# Shaping a minibinder for an acyl carrier protein

The target is an acyl carrier protein from Actinomycetes.

Target sequence: MRAIDYPRVLEEVEACWRDVAPTSAMTLAPHDNLFEGGADSFTFIRLVRSVEAACEVTLPLLEVFEDPQLATIARCVIEARRR

Starting binder: SSEELKEELEELLRLFVRLMKHLSPEDRELMISAMKELVAGDPDLEEVLYEALEEVKSTSSTEDFSEEVAEEARKAMRDLIRKFFELKKKKRAQ

The predicted pose of the binder on its target:
């Protein structure tokens, strides 16, 4: 992962989380599990789709689901941009 | 088995599509997009999804938002994602 890209992408992902998260959801650290932090399946899909729109990429839902963290989404954005 | 998992997925896809009429239009669009991604590459599951979507489109579209049914839809979507993840894992092992 490129060091320069990751912090900026993570900030965008965190902003998307703040937009979609329910009011009862926890503030998440980058490696916190989304579902343990208050996301349900709709929140998860909304987050991924929001990040796709904000970052102009396509993200693999099942790959993100395997390790559902803000950090994982940020990594997937960077990988998608390299393609 | 992978065949049993696919049969369960087919039933769950049909169920979720029927529940969608109780969701907001924005949520319906997002969930349709997610389901299309999940079934992509499997002709049997693609057929089930697109047939179910066509059936809902051809029926009356006036449905009230219902929080109780929306919760059922959230559970069904979680189960769909989980089962698709299991199907993908089984295919990787082969």
């Amino acid at each position: 992962m490129r060091a320069i890209d990751y912090p900026r992408v993570l900030e965008e992902v965190e902003a998307c989380w703040r937009d979609v998260a329910p009011t009862s959801a926890m503030t998440l650290a980058p490696h916190d599990n989304l579902f343990e932090g208050g996301a349900d399946s709709f929140t998860f899909i909304r987050l991924v789709r929001s990040v796709e729109a904000a970052c102009e990429v396509t993200l693999p839902l099942l790959e993100v689901f395997e390790d559902p963290q803000l950090a994982t989404i940020a990594r997937c954005v960077i990988e998608a941009r390299r393609r | 088995s992978s065949e049993e998992l696919k049969e369960e997925l087919e039933e769950l896809l049909r169920l979720f599509v029927r529940l969608m009429k109780h969701l907001s239009p924005e949520d319906r669009e997002l969930m349709i997009s997610a389901m299309k991604e999940l079934v992509a590459g499997d002709p049997d599951l693609e057929e089930v999804l697109y047939e179910a979507l066509e059936e809902v489109k051809s029926t009356s579209s006036t449905e009230d938002f219902s929080e109780e049914v929306a919760e059922e839809a959230r559970k069904a979507m979680r189960d769909l994602i989980r089962k698709f993840f299991e199907l993908k894992k089984k295919k990787r092992a082969q």

Every structure and binding outcome here is a computed prediction, not a measurement.

## Binder helices 2 and 4 and the target's nonpolar face

Round 1. What does I81M + R82Q do? In binder helix 4, I81 rests against target I45 and F65, while R82 grazes F65.

Prediction: The pair ranks better and becomes the current lead. M81 reaches target S41, F44 and F65, while Q82 stays peripheral. Flexible methionine may fit this surface better, though neither edit is tested alone.

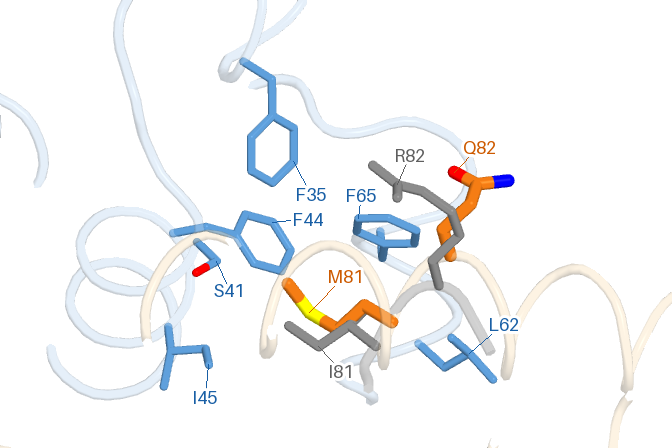
I81M + R82Q near target S41, F44, I45 and F65, with old side chains gray, new ones orange and target residues blue. Only one of the repeated predictions is pictured each time, with dashes for its possible hydrogen bonds; the text goes by what most predictions agree on, which may be fewer bonds.

Round 2. How does M31Y + F85R fare? Binder M31 touches target F42 and I45, and F85 touches target F65 and E66.

Prediction: It comes out far behind the current lead. Both replacements keep those partners, so the contacts explain little. Bulk at 31 or charge at 85 may suit these largely nonpolar surroundings poorly.

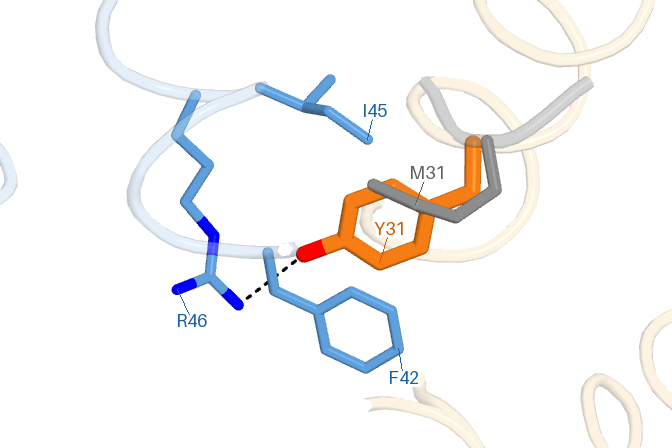
M31Y beside target F42, I45 and R46.

Round 3. What about A34W + L38M in helix 2, where A34 meets target I45 and L38 meets target L62?

Prediction: Predicted affinity is much lower. W34 still meets I45, but M38 only brushes target L61. Hydrogen bonds from binder S33 to target R49 and from binder E37 to the L61 backbone disappear, perhaps because tryptophan props the helix away.

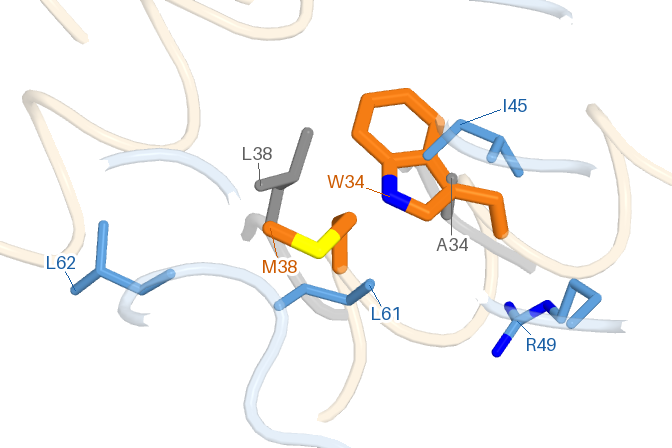
A34W + L38M near target I45, R49, L61 and L62.

## Around target D40, S41 and F42

Round 4. What follows from R74T + M77Q? Binder R74 forms a salt bridge with target D40 and touches F42, while M77 lies against target S41, F42 and I45.

Prediction: The pair is expected to hurt badly. Q77 gains a hydrogen bond to target S41 but leaves I45, and T74 loses both the salt bridge and F42. The new bond probably cannot repay those losses.

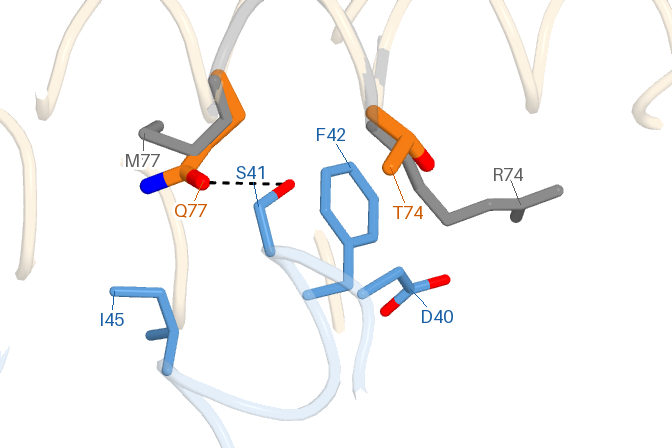
R74T + M77Q beside target D40, S41, F42 and I45.

Round 5. How does M31R + R78E compare? Binder M31 covers target F42 and I45, and R78 leans on target F35 and F65.

Prediction: It ranks far worse. E78 hydrogen-bonds to target S41 but sits near the like-charged D40. R31 loses target I45, the binder shifts, and its D27 loses a salt bridge to target R46. Placing a charge against nonpolar F42 is one plausible cost.

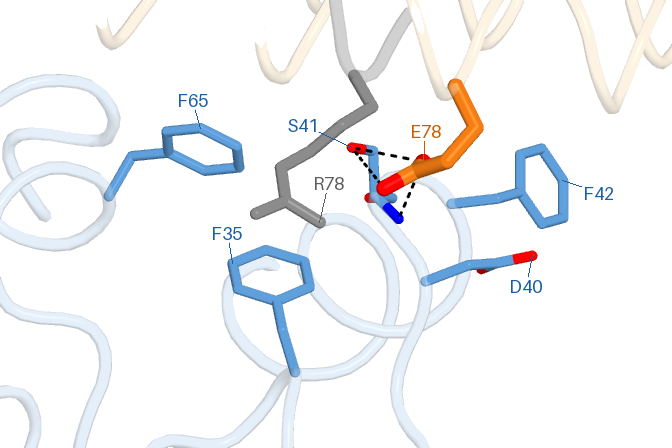
R78E among target F35, D40, S41 and F65.

Round 6. And E54K + R78D? Binder E54, in helix 3, has no lasting target contact, and R78 still leans on target F35 and F65.

Prediction: This pair comes out ahead and joins the current lead. K54 stays off the interface, while D78 hydrogen-bonds to the backbone and side chain of target S41. Those bonds may outweigh the one binder R74 loses there. E78 makes them too, hinting that round 5 suffers from R31 or from glutamate's extra length.

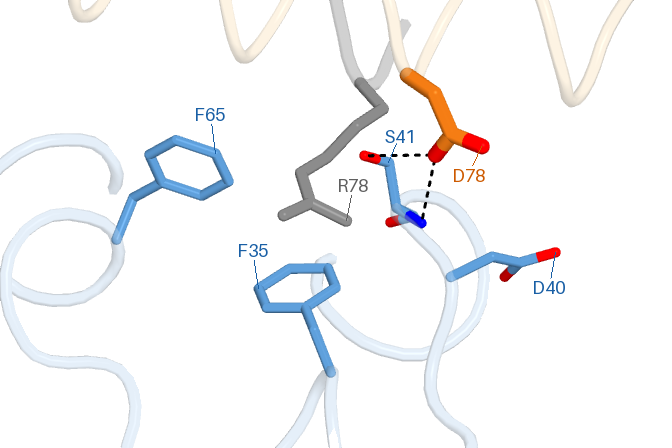
R78D among target F35, D40, S41 and F65.

## From target I45 across to L62 and F65

Round 7. What happens with A34L + K88S, given that binder A34 touches target I45 and K88 touches target L62?

Prediction: The edits are predicted to be very damaging. S88 keeps L62 and L34 adds target L61, but binder E37 loses its hold on L61, and binder S33 its backbone hydrogen bond to target R49. As in round 3, a larger residue at 34 seems to displace its neighbours.

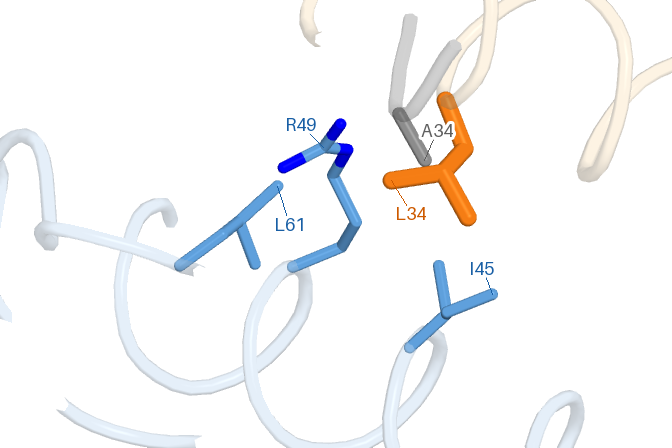
A34L beside target I45, R49 and L61.

Round 8. Where does L30F + A73T land? Binder L30 lies along target R46 and R49, and A73 skims target F42.

Prediction: It ranks worse. T73 settles against F42, and F30 reaches target I45, V48, R49 and L61. However, the binder shifts and its S33 loses its hydrogen bonds to R49. Accommodating the ring may cost more than it gains.

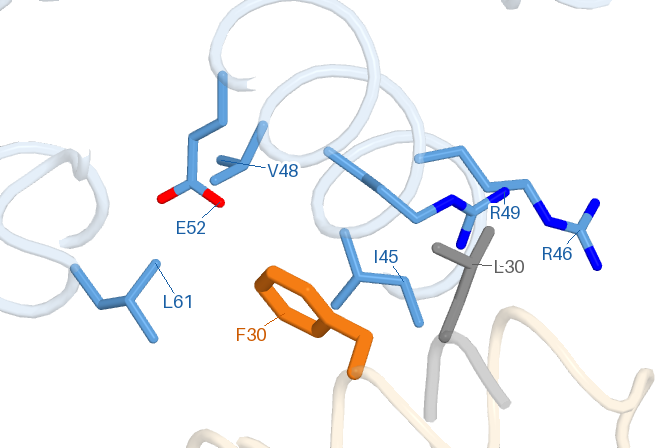
L30F among target I45, R46, V48, R49 and L61.

Round 9. What does K88M + K89L bring? Binder K88 touches target L62, while K89 has no consistent partner.

Prediction: Predicted affinity is higher, and both edits enter the current lead. M88 keeps L62, and L89 meets target L62, F65 and E66. Replacing lysines with nonpolar side chains probably covers this hydrophobic patch better.

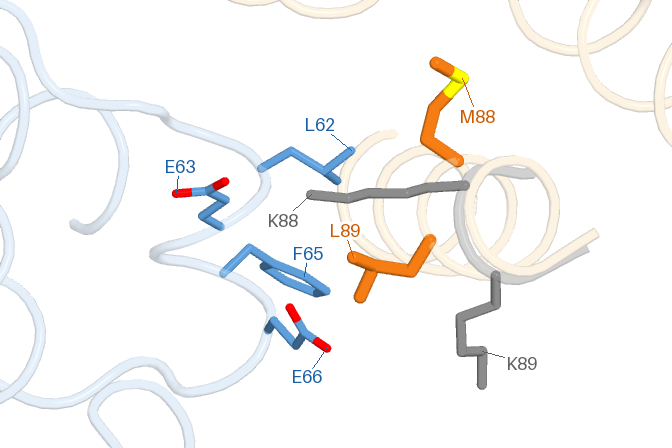
K88M + K89L near target L62, E63, F65 and E66.

Round 10. How about L30V + M77V? In the current lead, L30 contacts target F42, I45 and R46, and M77 contacts F42.

Prediction: The pair is tolerated, ranking about level, and is not kept. V30 retains target I45 and R46, and V77 retains F42. Smaller nonpolar side chains appear sufficient here.

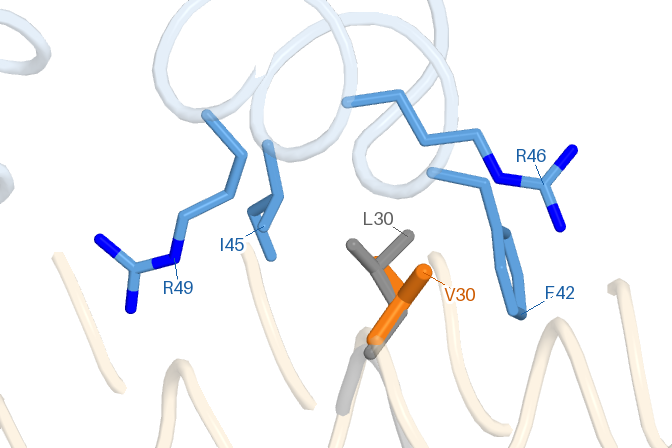
L30V beside target F42, I45 and R46.

Round 11. What comes of Q82E + F85Y? Binder Q82 now touches target F35, and F85 nestles among target F44, I45, L61 and F65.

Prediction: The design falls far behind, and its placement on the target is too uncertain to read contacts from. A hydroxyl in that nonpolar cluster could be costly, as could a charge beside F35.

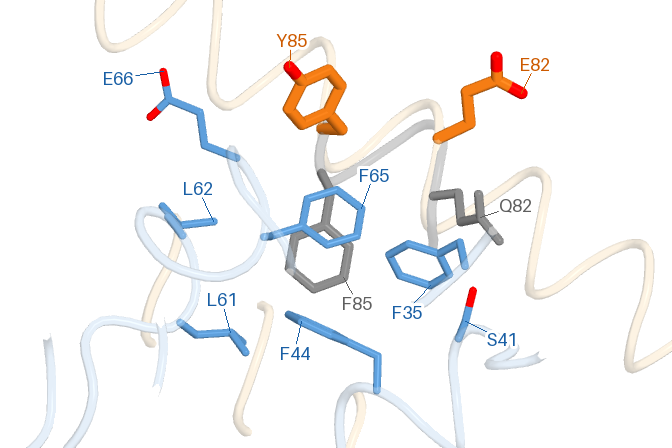
Q82E + F85Y with target F35, F44, L61 and F65.

## Target S41, I45 and their surroundings

Round 12. What is the effect of M81K + E86D, with binder M81 now against target S41 and E86 against target F65?

Prediction: It is expected to hurt considerably. K81 forms a salt bridge with target D40, but D86 loses contact and the binder shifts, taking its L23, D27 and L30 off target F42. The new charge may draw the binder into a poorer arrangement.

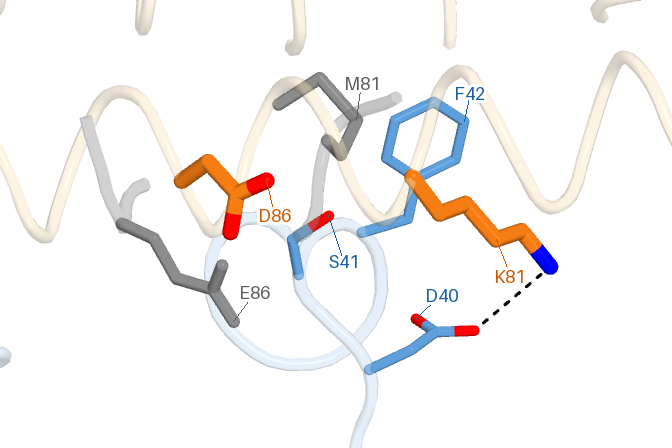
M81K + E86D with target D40, S41 and F42, the old binder overlaid on the new pose.

Round 13. How does D78H + R92N rank? Binder D78 hydrogen-bonds to target S41 near the like-charged D40, and R92 forms a salt bridge with target E66.

Prediction: Predicted affinity is about unchanged, so the current lead stands. H78 keeps the S41 bonds and binder Q82 adds another, while N92 only brushes target L62. Position 78 apparently needs no negative charge, and the E66 bridge looks dispensable or compensated.

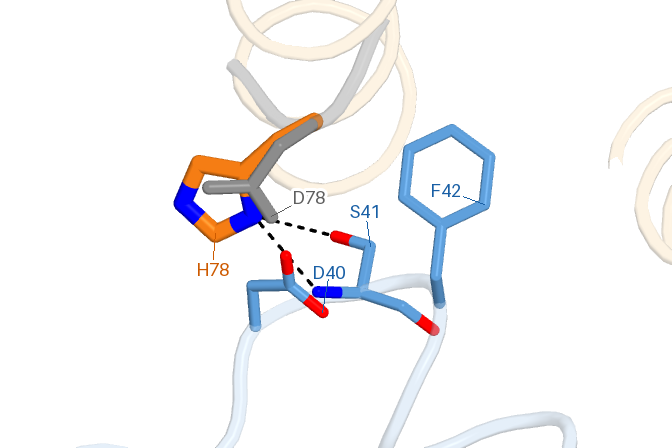
D78H beside target D40, S41 and F42.

Round 14. What about A34Y + Q82W, where binder A34 touches target I45 and Q82 touches target F35?

Prediction: It ranks much worse. Y34 adds target R49 and L61, and W82 adds target F65, yet binder S33 and E37 again lose hydrogen bonds. The recurring pattern suggests crowding at 34, although each such round includes a second edit.

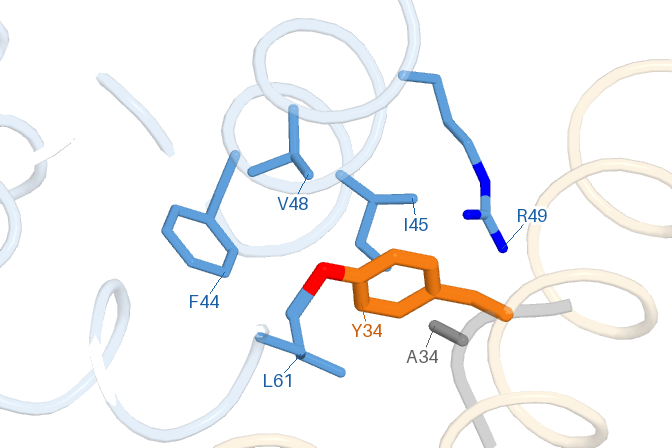
A34Y among target I45, R49 and L61.

Round 15. How does M31A + D78N fare? Binder M31 covers target F42 and I45, and D78 bonds to target S41.

Prediction: The edits are tolerated, with no clear gain, and are set aside. N78 preserves the S41 bonds, while A31 scarcely reaches target F42. Position 31 seems to accept shrinking more readily than bulk or charge.

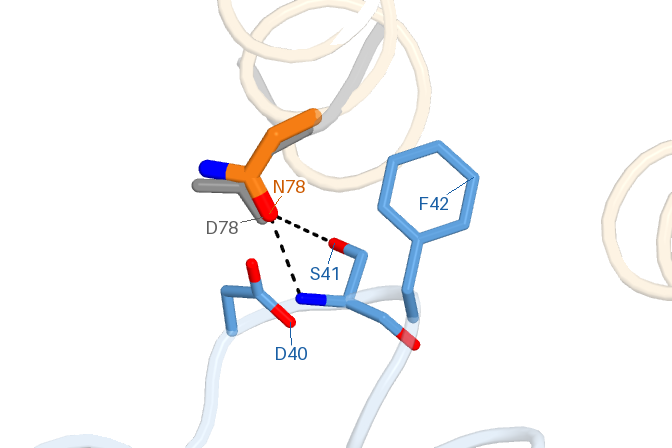
D78N beside target D40, S41 and F42.

Round 16. What does M81H + R92K do? Binder M81 rests on target S41, and R92 pairs with target E66.

Prediction: It comes out far behind. H81 touches target F35 and S41, K92 loses the salt bridge, and binder F85 leaves target I45. Since round 13 tolerates losing that bridge, the polar ring at 81 is the likelier cause, though the contacts do not settle it.

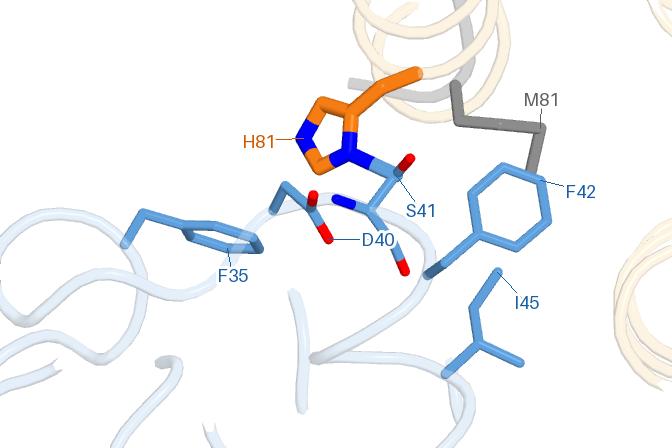
M81H near target F35, S41 and I45.

## The whole interface

The best design is the lead from round 9, carrying E54K + R78D + I81M + R82Q + K88M + K89L. It ranks far better than the start, and its interface is predicted with confidence.

Final binder: SSEELKEELEELLRLFVRLMKHLSPEDRELMISAMKELVAGDPDLEEVLYEALKEVKSTSSTEDFSEEVAEEARKAMDDLMQKFFELMLKKRAQ

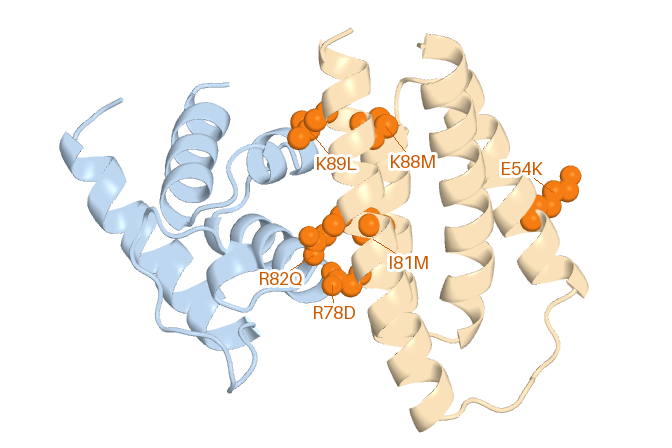
The final complex, with the target pale blue, the binder pale orange and side chains that differ from the start as orange spheres.

The predictions favor a binder that covers the target's F42, I45, L61, L62 and F65 with nonpolar side chains from two helices. On helix 4, that means phenylalanine at 85, methionine and leucine at 88 and 89, and methionine or valine at 77. On helix 2, it means leucine or valine at 30, methionine or alanine at 31, and a small alanine at 34.

Around that core, they favor binder S33 and E37 engaging target R49, E37 also bonding to the target's L61 backbone, and salt bridges from binder D27 to target R46 and binder R74 to target D40. Target S41 is well served by aspartate, asparagine or histidine at binder position 78, with methionine nearby at 81.

Because the edits come in pairs, blame on any one is an inference. Still, the predictions argue against enlarging 34, placing aromatic rings at 30 or 31, and adding charge or polarity at 31, 77, 81 or 85. They disfavor extra contacts that come at the price of helix 2's hydrogen bonds.